The target was a DUF6876 domain-containing protein from Nostocales.

Target sequence: MVNTSELIKHKAEAQPISPEKLKSELNQFCGTTLYYKHPLFPYFFLSDGTHYLRKEAKCHWLFDRIAALQRDPAIELHPKLQEIQFWILKVRANKHATLFCEWDKGQTVLADFITYTDFLLDEVMLYVQPLYLNPESSKRSGWVCHLPSEY

Starting minibinder: MSEEDLNNPNVPNHVDEEEFQEAVDGLIELLKQLHKGQNAKSLDAVVKGLKESKYRKKTAKIILKKKKDIFGEEDELALEFLEAIKKIVEE

This is the structural model for those sequences.
């Protein structure tokens, strides 16, 4: 067996971020400088913080689901959800998860079952708000998903 | 989203290949969940073809031709996906 020590060293240096380090990094985002377009849904944007989260936690599916759900009648026709949305992902030990959308604390509009995720946090909260990129226009550019720390 | 929005300096124009592939994977898993496992084999073939850049356009054309066979009953998620697929074909 050739040099197992160097193989372990390289794998250790490539280890994914720990849950504790991810939580710490997410709290460092206090606002956003860029708005990253969703690859499939161009009306949906990620902040600096949620772009980081998507890449570090490999959770593209989470933003796919939130973006697609903007067209769900339970959300699209709900007037309070056009002002602000609270999205909570809760992950159980058996790797099942539920994604909740609320318009205010405890006011759940929908709960979506996820059959499997290896998301490394047992809970994350995200905000979604209307995005106005042109300050001279009242026309919404789309939706931006951002971290609570970026509010 | 307007053309002015796309030219906004705070909106990066580039979406990297890995982000596209991950988004396709995520969306297909959501579609499988909505169809309760129906059409899973067709959706897996869709993922494979869309993730390979050299087959992406050909796969997109097949998806648009066979949308009823692949998705069965259309819903808002399937319609949004089909709109994204049309853009691939037009490119």
């Amino acid at each position: 067996m050739v040099n197992t020590s160097e193989l372990i060293k390289h794998k250790a240096e490539a280890q994914p971020i720990s849950p504790e380090k991810l939580k710490s990094e997410l709290n460092q985002f206090c606002g956003t400088t860029l708005y990253y377009k969703h690859p499939l849904f161009p009306y949906f944007f990620l902040s600096d913080g949620t772009h980081y989260l998507r890449k570090e936690a490999k959770c593209h599916w989470l933003f796919d689901r939130i973006a697609a759900l903007q067209r769900d009648p339970a959300i699209e026709l709900h007037p309070k959800l056009q002002e602000i949305q609270f999205w909570i992902l809760k992950v159980r030990a058996n790797k099942h998860a539920t994604l909740f959308c609320e318009w205010d604390k405890g006011q759940t509009v929908l709960a979506d079952f996820i059959t499997y995720t290896d998301f490394l946090l047992d809970e994350v909260m995200l905000y979604v708000q209307p995005l106005y990129l042109n300050p001279e226009s009242s026309k919404r550019s789309g939706w931006v998903c951002h971290l609570p720390s970026e509010y | 989203m307007s053309e002015e929005d796309l030219n906004n300096p705070n909106v990066p124009n580039h979406v990297d290949e890995e982000e596209f592939q991950e988004a396709v994977d995520g969306l297909i898993e959501l579609l499988k969940q909505l169809h309760k496992g129906q059409n899973a084999k067709s959706l897996d073939a869709v993922v494979k073809g869309l993730k390979e850049s050299k087959y992406r356009k050909k796969t997109a054309k097949i998806i648009l031709k066979k949308k009823k066979d692949i998705f069965g009953e259309e819903d808002e998620l399937a319609l949004e996906f089909l709109e994204a697929i049309k853009k691939i074909v037009e490119e």

All structures and outcomes here were computed, so they describe predicted binding rather than measured affinity.

## Candidate 1: p.Pro9Glu

Binder Pro9 sat in a loop, just grazing target Leu34. Changing it to glutamate had a negative predicted effect, and the complex could not be modelled reliably. With so little direct contact, proline may have mattered mainly by restricting the loop's shape.

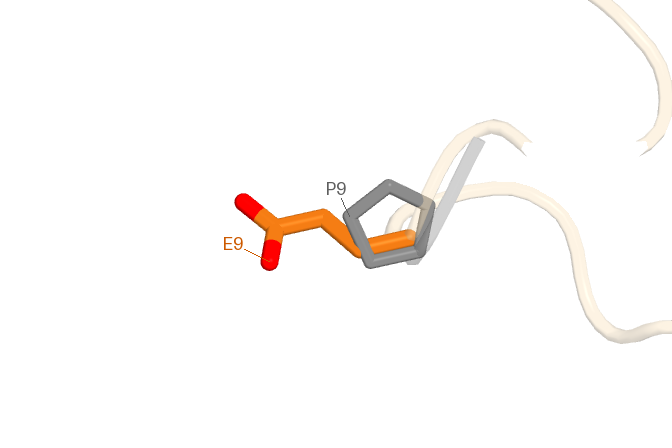
The p.Pro9Glu site, with the old side chain gray and the new one orange; target residues, blue in close-ups, are too distant to appear here. Each close-up shows one of several predicted models, with close polar atoms joined by dashes; the discussion ignores those that don't recur across predictions.

## Candidate 2: p.Glu22Pro

Glu22, in the binder's second helix, rested against target His60. The predicted effect of proline was negative. No dependable binding arrangement emerged, possibly because proline lacks a backbone NH and tends to disrupt helices.

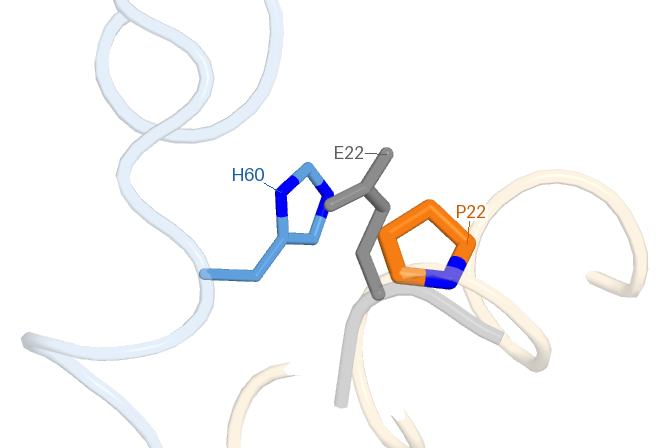
The p.Glu22Pro substitution beside target His60.

## Candidate 3: p.Leu30His

Further along that helix, Leu30 lay against target Asp64 and Arg65. Histidine gave a negative predicted effect and left the binder's placement uncertain. A polar ring may have fitted the carbon portions of those side chains less well than leucine.

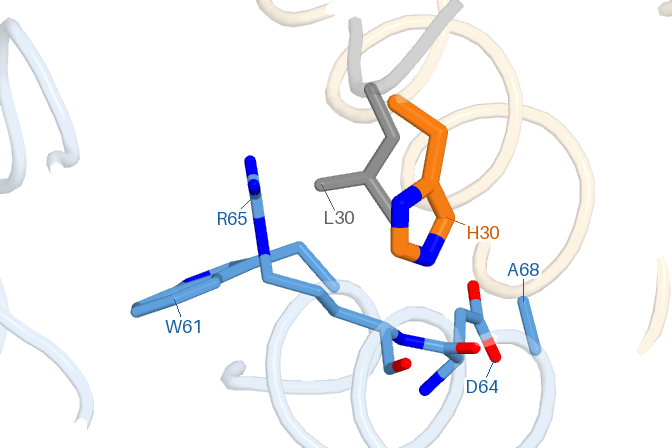
The p.Leu30His substitution with target Trp61, Asp64, Arg65 and Ala68.

## Candidate 4: p.Leu30Gln

The same leucine, beside target Asp64 and Arg65, became glutamine. The predicted effect was negative, with no trustworthy complex to inspect. Both polar replacements had lost ground, suggesting that this spot preferred a hydrophobic side chain despite its charged neighbours.

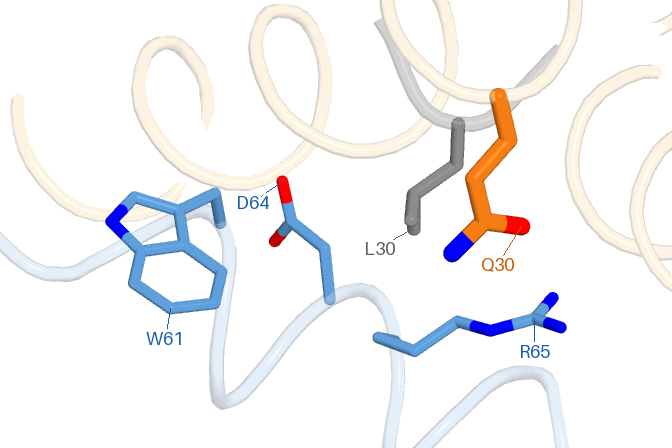
The p.Leu30Gln variant overlaid on the earlier pose, with target Trp61, Asp64 and Arg65.

## Candidate 5: p.Glu4Arg

In the binder's first helix, Glu4 hydrogen-bonded to target Asn134. Reversing its charge was negative in the prediction, and the new contacts could not be established. Arginine's side chain cannot accept a hydrogen bond as glutamate's can, which may have contributed.

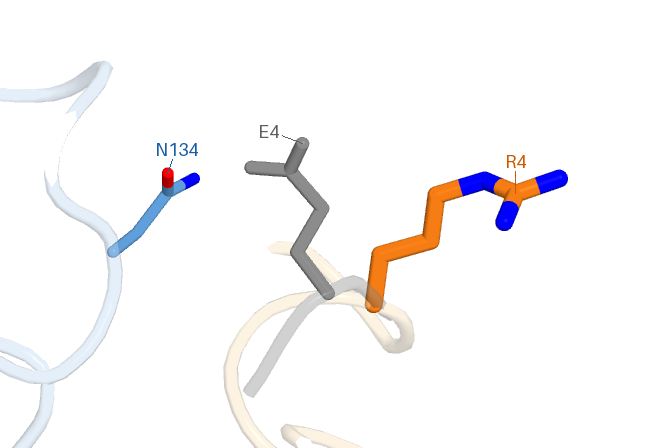
The p.Glu4Arg substitution near target Asn134.

## Candidate 6: p.Asn8His

Binder loop residue Asn8 formed a hydrogen bond to the backbone of target Leu133. Histidine had a neutral predicted effect and was not kept. It preserved that bond, plausibly explaining the tolerance. Extra packing against Leu133, and between binder Asn10 and target Tyr35, brought no clear benefit.

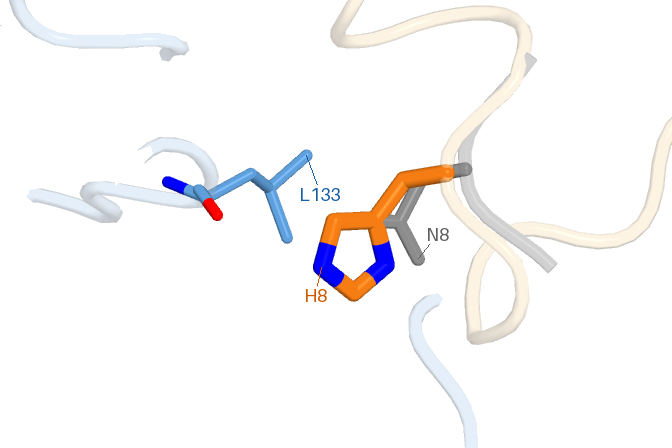
The p.Asn8His substitution beside target Leu133.

## Candidate 7: p.Glu22Asp

This substitution shortened binder Glu22, the neighbour of target His60, by one methylene. The predicted effect was neutral, leaving the starting design as the current lead. Aspartate still reached His60, so the exact length of the acid seemed unimportant.

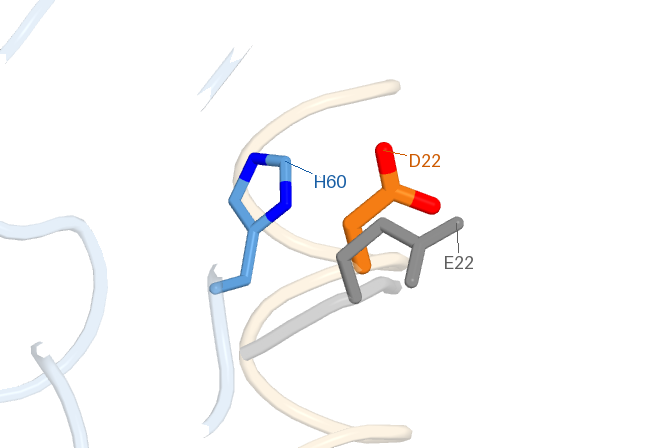
The p.Glu22Asp substitution with target His60.

## Candidate 8: p.Glu22Gln

Here the binder glutamate against target His60 became an uncharged amide of similar size. A negative predicted effect followed, without a convincing model of the complex. Alongside the aspartate result, this pointed to negative charge as the useful feature.

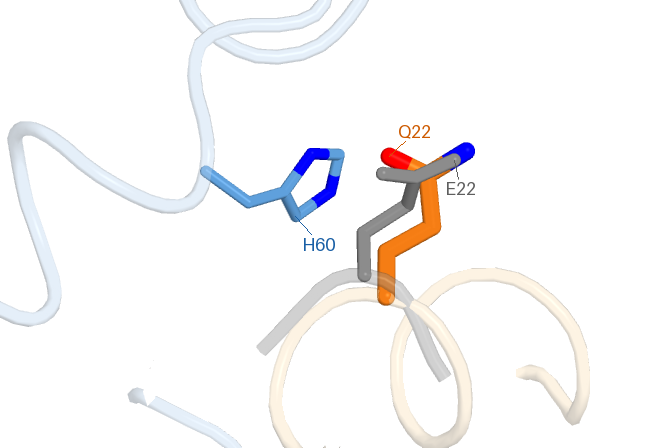
The p.Glu22Gln substitution next to target His60.

## Candidate 9: p.Glu22Phe

Phenylalanine put an aromatic ring where binder Glu22 had met target His60. Its predicted effect was negative, and the binding geometry was unresolved. This fitted the apparent preference for an acid, although bulk could also have hurt.

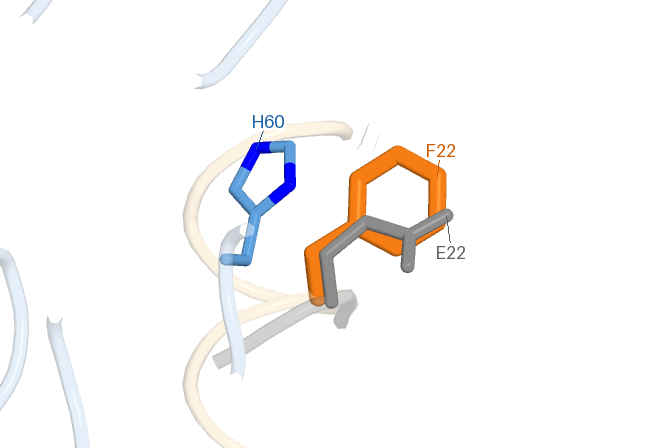
The p.Glu22Phe substitution and target His60.

## Candidate 10: p.Asn13Gly

Asn13, in the binder loop, made only glancing contact with target Lys37. Removing its side chain had a negative predicted effect. The binder could not be placed with confidence; glycine may have made the loop too flexible.

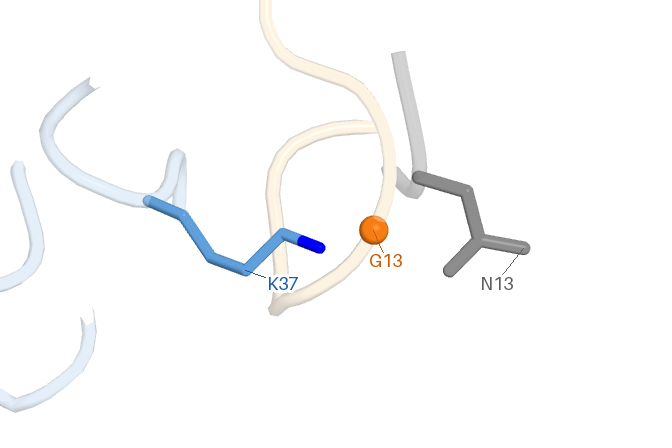
The p.Asn13Gly variant overlaid on the earlier pose, with target Lys37.

## Candidate 11: p.Pro12Lys

Binder loop residue Pro12 nestled against target Leu34 and Tyr36. With lysine, the predicted effect was strongly positive, and this candidate became the current lead.

Lys12 still touched Tyr36 and formed backbone-to-backbone hydrogen bonds with target Tyr35 and Lys37. Replacing proline frees a backbone NH, so the gain probably owed more to strand-like pairing than to lysine's charge, though no other replacement tested this.

Elsewhere, binder Leu6 and Asn13 gained packing against target Lys37, and binder Glu22 formed a salt bridge with target Lys55. Binder Asp5, Val11 and Ala23 lost their packing against target Ser141, Lys37 and Leu40, respectively.

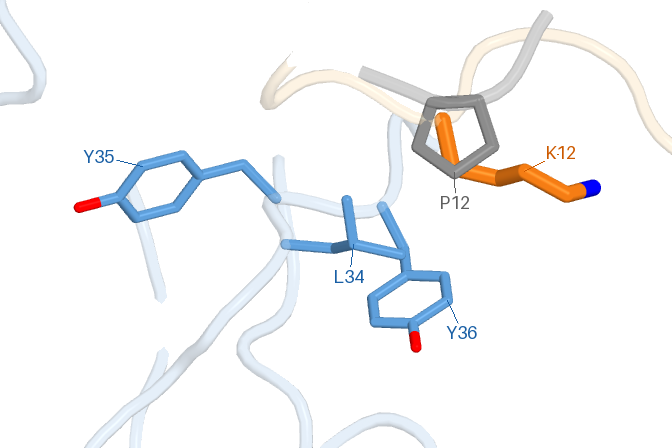
The p.Pro12Lys substitution with target Leu34, Tyr35 and Tyr36.

## Candidate 12: p.Asn13Tyr

In the current lead, binder Asn13 leaned on target Lys37. Tyrosine produced a large negative predicted effect. It kept that contact, but binder Val15 lost target Pro39, while binder Ala23 regained target Leu40. Since glycine had also fared worse, asparagine may have supported a loop shape that neither replacement maintained.

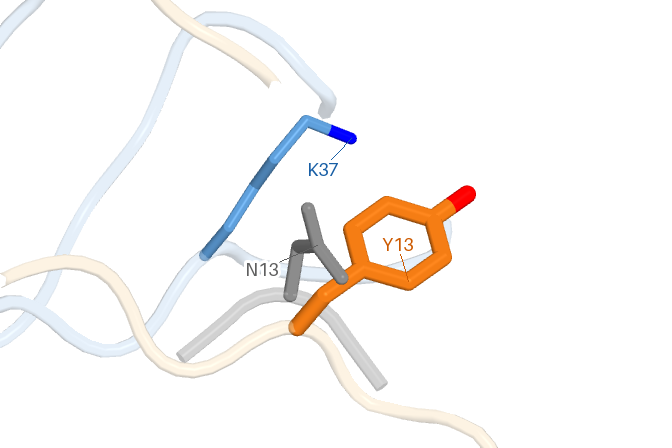
The p.Asn13Tyr substitution beside target Lys37.

## Candidate 13: p.Ala45Leu

Ala45, in the binder's third helix, had no consistent contact with the target. Leucine was neutral in the prediction and was not carried forward. It found no regular partner either, so its extra hydrophobic surface apparently went unused.

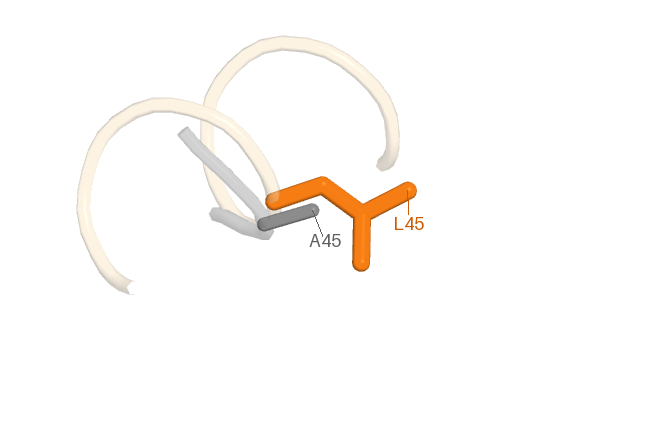
The p.Ala45Leu site, with no target residue near enough to show.

## Candidate 14: p.Gln33Gly

From the binder's second helix, Gln33 touched target Trp61 and Ile114 and hydrogen-bonded to target Arg65. The predicted effect of glycine was strongly negative.

Those contacts vanished, as did the packing of binder Glu29 against Trp61 and binder Leu77 against Arg65. Target Lys55 switched its salt bridge from binder Glu22 to Glu19, and contacts gained elsewhere did not compensate. Both the missing side chain and glycine's low helix propensity probably contributed.

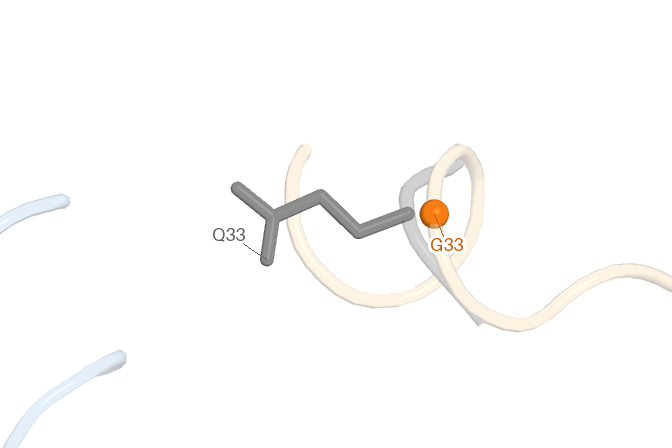
The p.Gln33Gly site, with the old binder overlaid on the new pose and no target residue near enough to show.

## Candidate 15: p.Ala23Leu

Ala23, also in the binder's second helix, lightly brushed target Pro39, Leu40 and His60. Enlarging it to leucine had a strongly negative predicted effect.

Leu23 pressed against Pro39, and binder Glu22 gained a hydrogen bond to His60. However, binder Phe20, Leu27 and Gln33 lost their packing against target Leu40, Phe41 and Ile114, respectively. The larger side chain seemingly acted as a wedge where alanine had let the helix sit close.

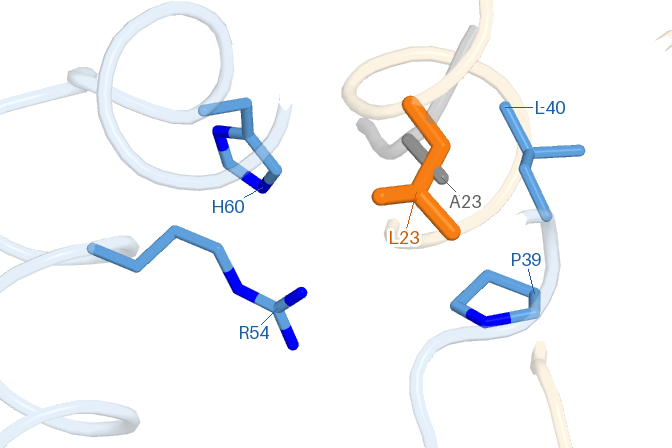
The p.Ala23Leu substitution with target Pro39, Leu40, Arg54 and His60.

## Candidate 16: p.Leu77Ser

Leu77, in the binder's fifth helix, lay against target Arg65 and Leu69. For serine, the predicted effect was large and negative. It only skimmed target Ala68 and Leu69, and binder Gln33 lost target Ile114. A small polar group presumably could not replace leucine's hydrophobic coverage of this target helix.

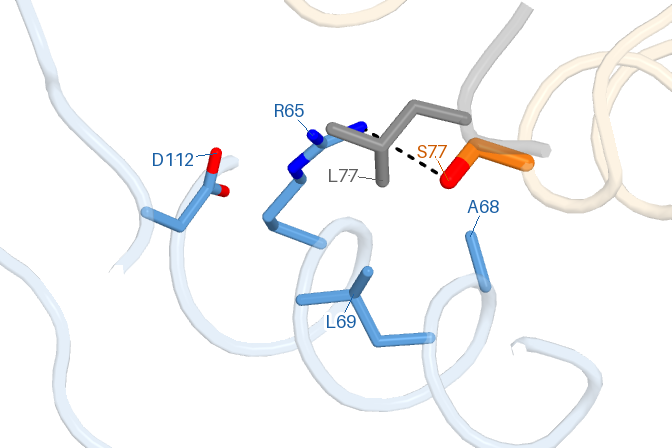
The p.Leu77Ser substitution with target Arg65, Ala68, Leu69 and Asp112.

## Candidate 17: p.Asn10Thr

Binder loop residue Asn10 shared a backbone-to-backbone hydrogen bond with target Tyr35. Threonine came out strongly negative in the prediction. The bond remained and no other contacts changed, so they did not explain the result. One possibility is that beta-branched threonine disfavoured the local backbone conformation.

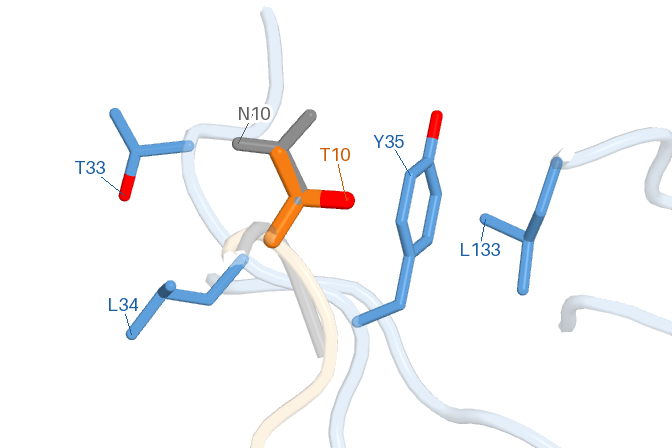
The p.Asn10Thr substitution with target Thr33, Leu34, Tyr35 and Leu133.

## Candidate 18: p.Met1Leu

At the binder's N terminus, Met1 touched target Lys37, Tyr43 and Phe45, and its backbone hydrogen-bonded to Tyr43. Leucine had a positive predicted effect, making this candidate the current lead.

Leu1 kept Lys37 and Phe45, left Tyr43 and reached target Ser141. The binder also shifted on the target. Its Ala23, Leu30 and Lys36 gained packing against target Leu40, Asp64 and Thr115, respectively, while its Val11, Leu27 and Gln33 lost target Phe45, Phe41 and Ile114. The benefit may have come from this reseating as much as from leucine's local fit.

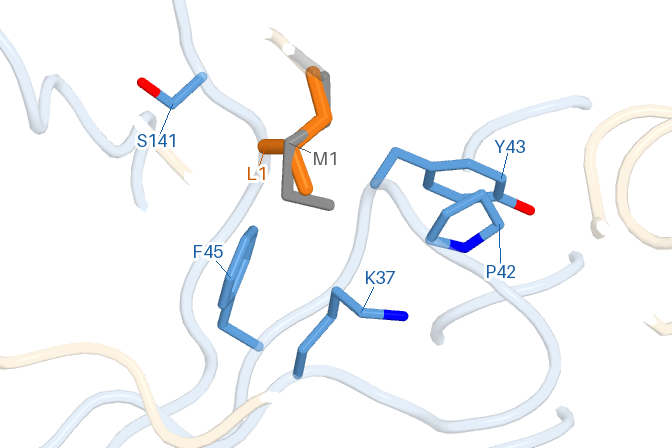
The p.Met1Leu substitution with target Lys37, Pro42, Tyr43, Phe45 and Ser141.

## What the predictions favored

The best design was p.Met1Leu + p.Pro12Lys, with a strongly positive predicted effect relative to the start and a confidently modelled interface.

Final sequence: LSEEDLNNPNVKNHVDEEEFQEAVDGLIELLKQLHKGQNAKSLDAVVKGLKESKYRKKTAKIILKKKKDIFGEEDELALEFLEAIKKIVEE

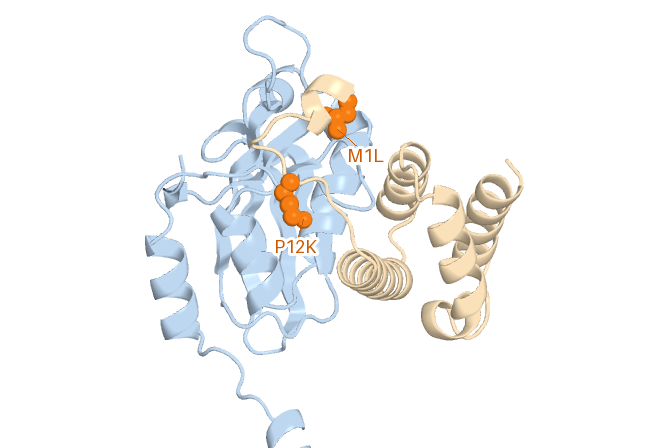
The final complex, with the target pale blue, the binder pale orange and side chains that differ from the start as orange spheres.

The predictions favored a binder loop that paired its backbone with target Tyr35 and Lys37 through positions 10 and 12, with lysine preferred to proline at 12. Around it, they favored keeping binder Pro9, Asn10 and Asn13, along with Glu4 rather than arginine, and leucine at position 1 against target Phe45.

Along the binder's second helix, they favored an acid at 22 near target Lys55 and His60, a small residue at 23 against target Pro39 and Leu40, hydrophobic leucine at 30, and glutamine rather than glycine at 33 beside target Trp61.

Binder Leu77 was preferred to serine before the shift, although it was not among the final contacts. Conversely, the final model placed binder Ala45 against target Ala68 and Asp72, with a salt bridge from binder Glu52 to target Arg71, so the earlier tolerance for bulk at 45 may not carry over.

The substitutions to avoid, on these predictions, were those that removed the charge at 22, added bulk at 23, put polar groups at 30 or 77, or risked reshaping the pairing loop with glycine, a large ring at 13 or beta-branching at 10.